A tyrosine sits on a helix of a Streptomyces peptidoglycan-binding protein, with a histidine, a valine and a leucine along the same stretch and a glycine-rich loop nearby. This is the site for a 76-residue minibinder whose variants we compare here, each made from the running best and judged against it. Every structure and binding outcome below comes from computation rather than experiment.

Target sequence: MVNDSLMPGVPSPPPRQVGSPAPDVPDSPLPEIPGTGVLRQGDSGHGVYELQVRLLQVPNVYDGGAIDGRYGTELRAAVARFQEWYGIRGDETGVYGDNTRHALMLRTK

Starting binder: SELEEKLRQIKENYVDFLQRMWRNFFRRQASGLLSSKEARKDKRQFQKELRKQRKEYRKATKAVRKLAAAEAAAAQ

Computed backbone of the complex, before any changes:
Amino acid sequence: MVNDSLMPGVPSPPPRQVGSPAPDVPDSPLPEIPGTGVLRQGDSGHGVYELQVRLLQVPNVYDGGAIDGRYGTELRAAVARFQEWYGIRGDETGVYGDNTRHALMLRTK
Amino acid sequence: SELEEKLRQIKENYVDFLQRMWRNFFRRQASGLLSSKEARKDKRQFQKELRKQRKEYRKATKAVRKLAAAEAAAAQ
Repeated sequence: MVNDSLMPGVPSPPPRQVGSPAPDVPDSPLPEIPGTGVLRQGDSGHGVYELQVRLLQVPNVYDGGAIDGRYGTELRAAVARFQEWYGIRGDETGVYGDNTRHALMLRTK
Repeated sequence: SELEEKLRQIKENYVDFLQRMWRNFFRRQASGLLSSKEARKDKRQFQKELRKQRKEYRKATKAVRKLAAAEAAAAQ
């Protein structure tokens, strides 16, 4: 059967702080892996991997999409389709915010 | 239908495999057991395997759809 090699709890990822000033994320903590904060085009990391794999599970939203941990234009479009088709409000179109994350986690594993 | 069920099974197997690969990769990277050089090599190999698996998934779904289309045409 499948897979479930996961153990309880996911270890914290190593810190990966940006060396450059964060021009687009001024005073907020940068998104870290896993699953913290808002993810948007240009982001990368373990949270983006999880998003991509979860979106694969939603019919016709990200079928065949890249699973590379990078939030590119294809992923942005898929998030926007998910939001539109499932009536998700409260997050910017194409941005994986708290409302979109909640809705996605309810529909996926 | 038989086509839809085959496609669902292929996708489910792909998702399950991806989740295991990603979780094992994350566990290795977070373990503290890899040197910086080893961690970079592990990440490159993981990304290579992800590309391979996506290619295999697309190939499998294309083959199933092609076979189903041929069977439908033959039945008409």

That tyrosine is the target's Y49. At the start, the binder's first helix lies along target residues including H46, V53 and L56, while its second reaches Y49 and the loop from G64 to I67.

The first trial is M21A, and predicted binding improves on the start. Neither methionine nor alanine at this first-helix position keeps hold of the target. The binder shifts, its R65 gaining a salt bridge with target D63 while its W22 and L50 leave target E50 and I67. Any benefit seems indirect, and M21A is carried forward.

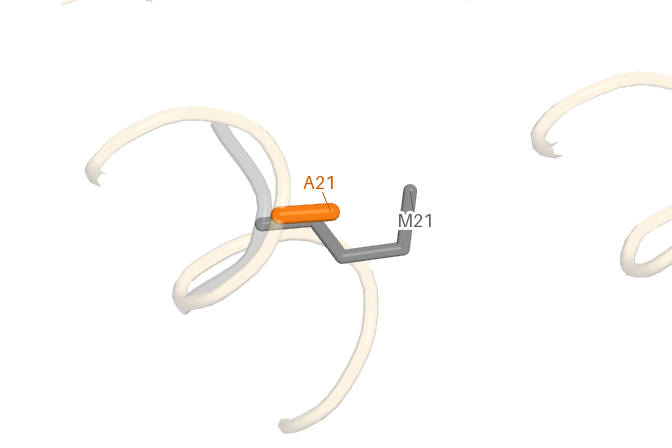
M21A up close, with the old side chain in gray and the new in orange; target residues, in close-ups that include them, are blue. Throughout, dashed lines are the polar contacts of just the one model drawn; the text counts only contacts that most of the models share.

The D16Q variant is predicted to be a weaker binder than the running best. D16, on the first helix, forms a salt bridge with target K109, which neutral glutamine cannot replace. Target D63 also loses binder Y57 and R65 as partners, though it picks up K11. The charge at position 16 probably helps hold the binder in place, and D16 stays.

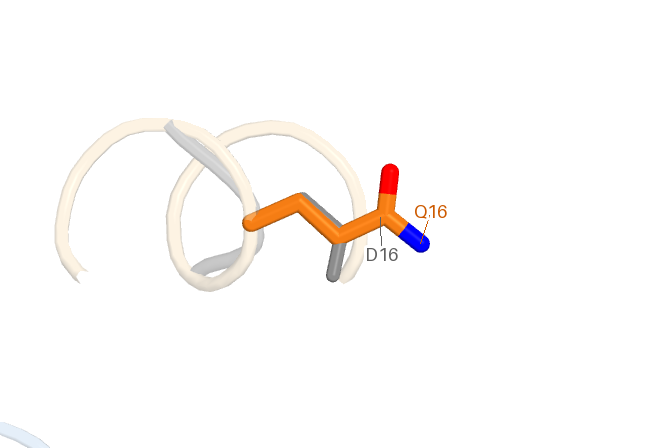
D16Q, with the old binder laid onto the new pose.

With Y57D, the modelled binder engages the target far less strongly than the running best. From the second helix, Y57 hydrogen-bonds to target D63 and rests against G64. Aspartate does neither, plausibly because it is too short and carries the same charge as D63.

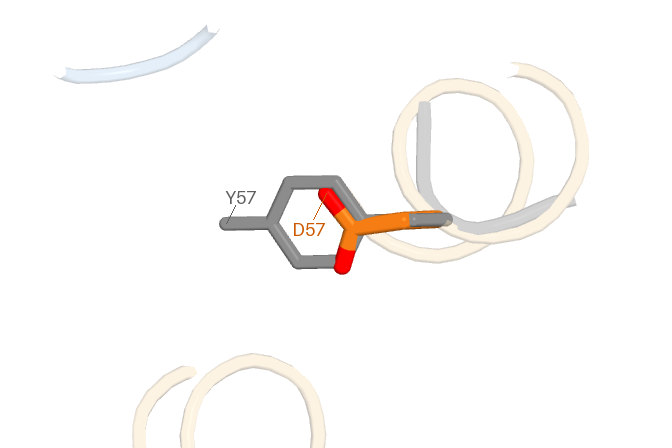
Y57D, with the earlier binder superimposed on the new pose.

The expected effect of L18H is that binding gets much weaker. L18, on the first helix, nestles against target V53 and I67, and histidine keeps only I67. The binder makes new contacts with the target's loop, but its V15 comes off L56 and Q57, and its D16 off K109. A polar ring appears to suit this greasy patch poorly.

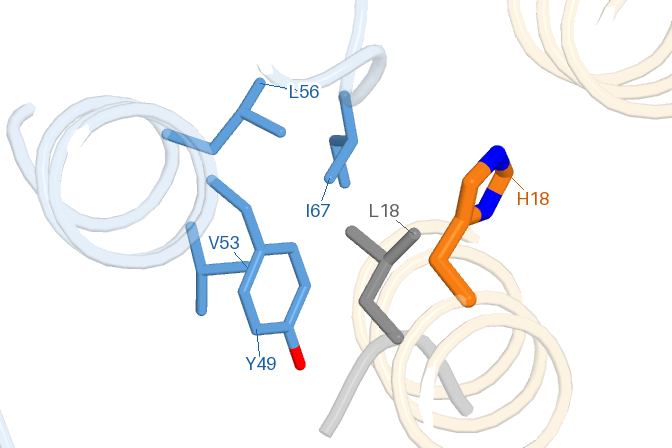
L18H among target residues Y49, V53, L56 and I67.

Q47D has essentially no effect on predicted binding. Glutamine at this second-helix position has no lasting partner, whereas aspartate hydrogen-bonds to target Y49, and binder W22 and L50 regain target E50 and I67. Extra contacts do not always add up to a better design, and the change is not kept.

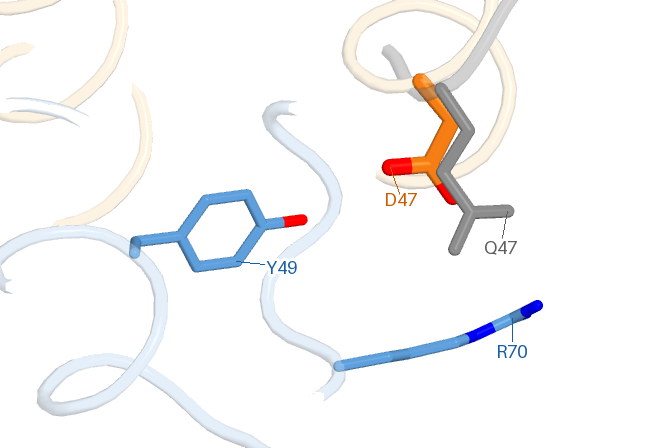
Q47D beside target residues Y49 and R70.

The binder with Y14F is a far weaker predicted hit than the running best. Y14, on the first helix, leans on target L56, but phenylalanine makes no stable contact. As the binder shifts, its V15 loses target L56, its R54 loses A66, and its Y57 loses the hydrogen bond to D63. Only a hydroxyl has been removed, and the contacts do not explain why it matters so much.

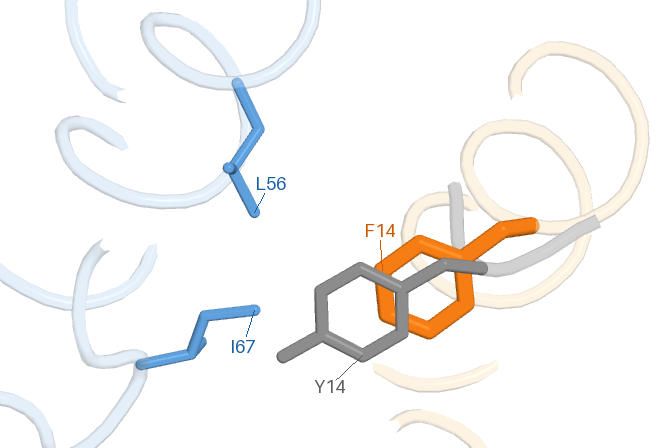
Y14F with target residues L56 and I67.

Next comes Y57H, and computed binding deteriorates relative to the running best. Histidine is aromatic and can form hydrogen bonds, yet it keeps neither tyrosine's bond to target D63 nor its contact with G64. Taken with Y57D, this suggests that the position needs tyrosine's reach.

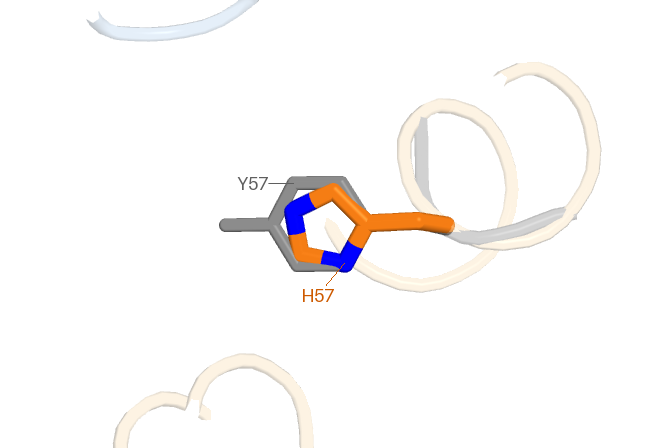
Y57H, with the old binder overlaid on the new pose.

The variant combining R65K and A68M is predicted to be a stronger binder than the running best. Both changes lie late in the second helix. Lysine preserves arginine's salt bridge with target D63, and position 68 has no consistent target contact before or after. The pose shifts, but the contacts offer no clear reason for the gain, and neither change can be credited alone. Both are carried forward.

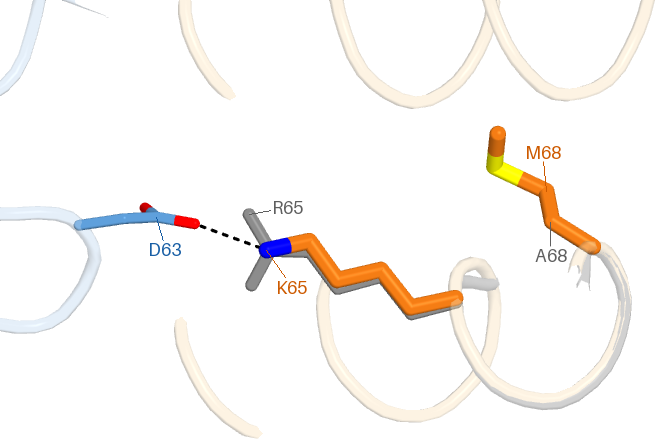
R65K and A68M with target D63, the old binder laid onto the new pose.

The W22I variant is modelled to engage the target far more strongly than the running best. On the first helix, tryptophan touches target H46 and Y49 and hydrogen-bonds to H46, while isoleucine touches only Y49. As the binder resettles, its L18 gives up Y49, its F26 comes to rest on H46 and Y49, and its Y57 meets target G64. The smaller hydrophobic side chain may give F26 room to fit. W22I joins the running best.

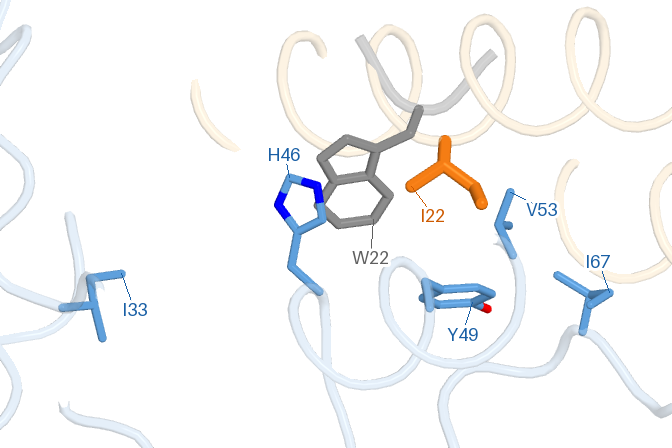
W22I amid target residues I33, H46, Y49, V53 and I67.

The predicted effect of F26L is weaker binding. Phenylalanine, a helical turn beyond I22, spans target H46 and Y49. Leucine reaches only H46, and binder L50 slips off Y49 too. A broad aromatic face seems to cover these target rings better than a branched chain does.

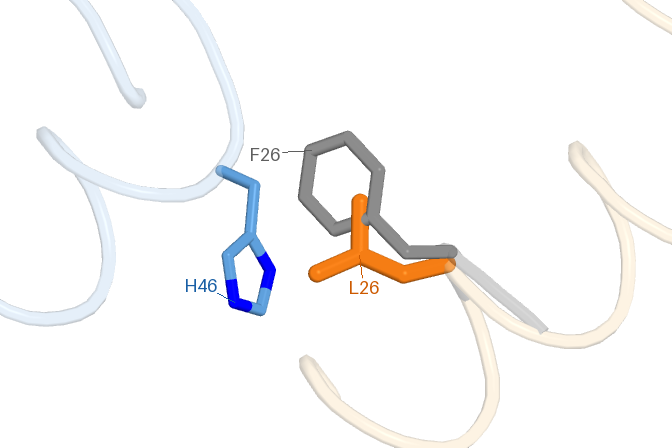
F26L next to target H46, with the old binder superimposed on the new pose.

I22G weakens computed binding. Isoleucine sits against target Y49, which glycine hardly grazes. Despite some new contacts elsewhere, binder L50 loses Y49 and binder R54 lets go of target G65. With tryptophan and glycine both behind isoleucine, position 22 appears to want moderate hydrophobic bulk, and glycine may also loosen the helix.

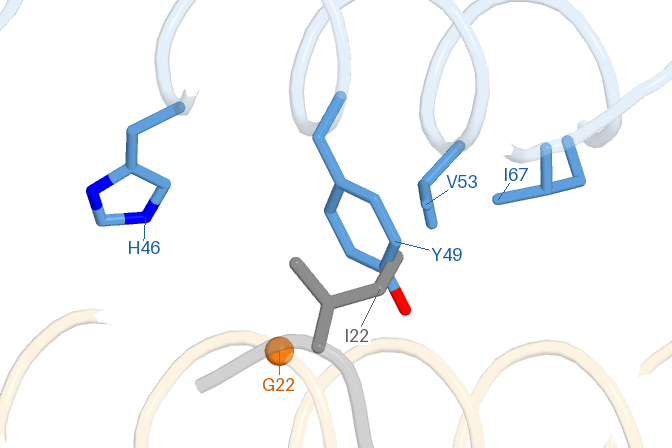
I22G with target residues H46, Y49, V53 and I67.

The binder with V15A and Q19I is a predicted hit comparable to the running best. On the first helix, alanine keeps valine's contact with target Q57 but not L56. Isoleucine retains target V53 and trades glutamine's hydrogen bond to the K109 backbone for packing against that residue. Binder K11 also loses its bond to the L56 backbone. The changes could be individually neutral or could cancel out, and neither is kept.

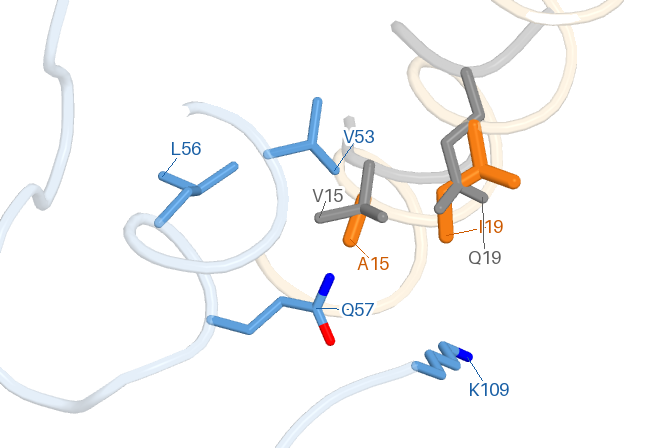
V15A and Q19I with target residues V53, L56, Q57 and K109.

For R58Q, predicted binding stays about level with the running best. On the second helix, glutamine takes over arginine's hydrogen bond to the backbone of target G64, an interaction that needs no charge. Binder R54 and Y57 lose some packing at little apparent cost. The running best retains R58.

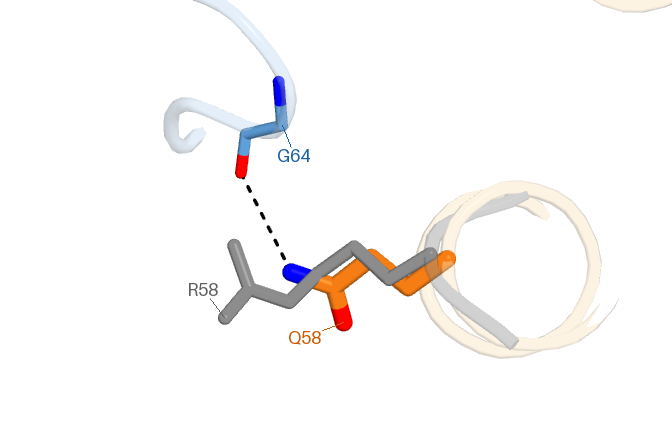
R58Q beside target G64.

The L18K variant is expected to be a far weaker binder than the running best. Leucine's contacts with target V53 and I67 vanish, lysine finds no stable partner, and the binder adopts a different pose. Burying a charge is costly, and together with L18H this points to a need for a nonpolar side chain here.

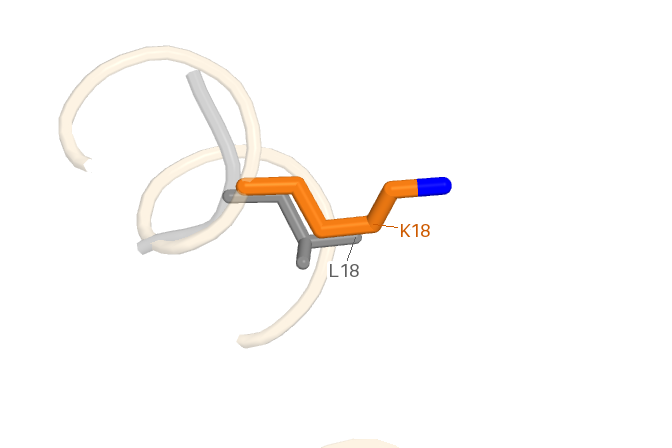
L18K, with the previous binder laid onto the new pose.

With A30D and R58L, the modelled binder engages the target about as strongly as the running best. Position 30, on the first helix, has no settled target contact in either form. Leucine at 58 lies against target G64 in place of arginine's hydrogen bond, while binder K11 gains packing on target L56 and binder Y57 loses it on L56 and G64. The bond from position 58 looks dispensable, though the pair is not carried forward.

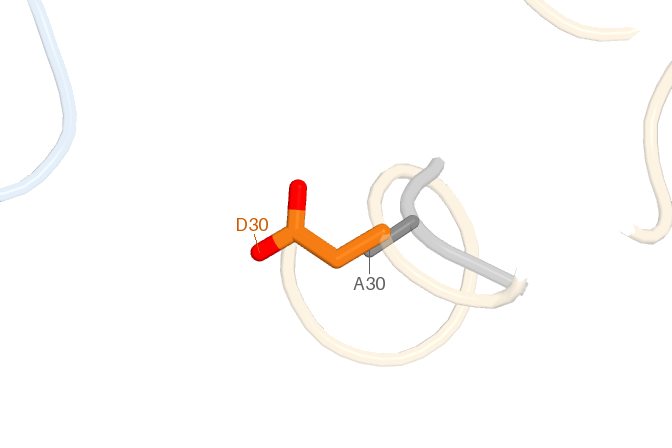
A close view of A30D.

The computed effect of V15K with L50A is that binding gets much weaker. Lysine on the first helix keeps target Q57 but loses L56. On the second, leucine lay against target Y49 and I67, whereas alanine only brushes I67. The salt bridge from binder D16 to target K109 also breaks. Lost hydrophobic contact on both helices is a plausible cause, but the trial cannot divide the blame.

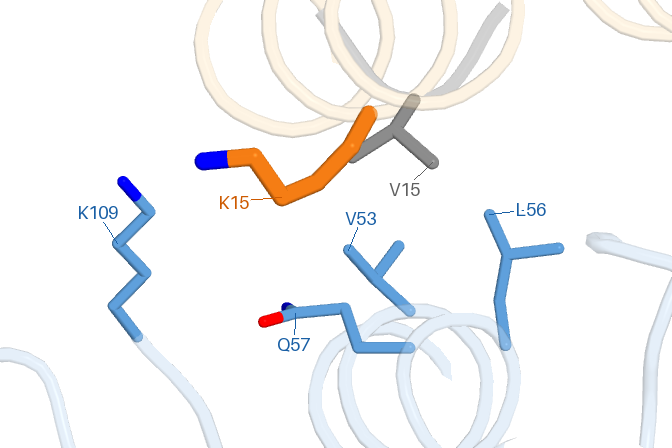
V15K with target residues V53, L56, Q57 and K109.

The best design overall carries M21A, W22I, R65K and A68M. It is predicted to bind far better than the start, and its interface is modelled with confidence.

Its sequence: SELEEKLRQIKENYVDFLQRAIRNFFRRQASGLLSSKEARKDKRQFQKELRKQRKEYRKATKAVKKLMAAEAAAAQ

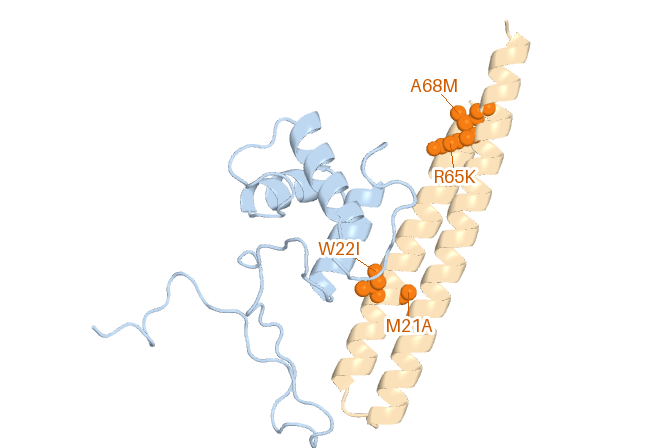
The whole final complex, with the target in pale blue, the binder in pale orange and the side chains that differ from the start as orange spheres.

For this target, the predictions favor a hydrophobic center with polar contacts around it. At the center, they want the binder's L18 against target V53 and I67, a medium-sized nonpolar residue such as I22 against Y49, and an aromatic F26 across H46 and Y49. They prefer tyrosine at binder position 14, beside target L56. Binder V15 and L50 extend this surface, although both were changed only alongside another residue.

Around the center, the favored design pairs an acidic residue at 16 with target K109, and offers target D63 a tyrosine at 57 and a positive charge at 65. Binder positions 30, 47 and 58 look more forgiving. The predictions argue against polar or charged side chains at 18, tryptophan or glycine at 22, shorter replacements at 26 or 57, the pairing of V15K with L50A, and removing either the hydroxyl of Y14 or the charge of D16.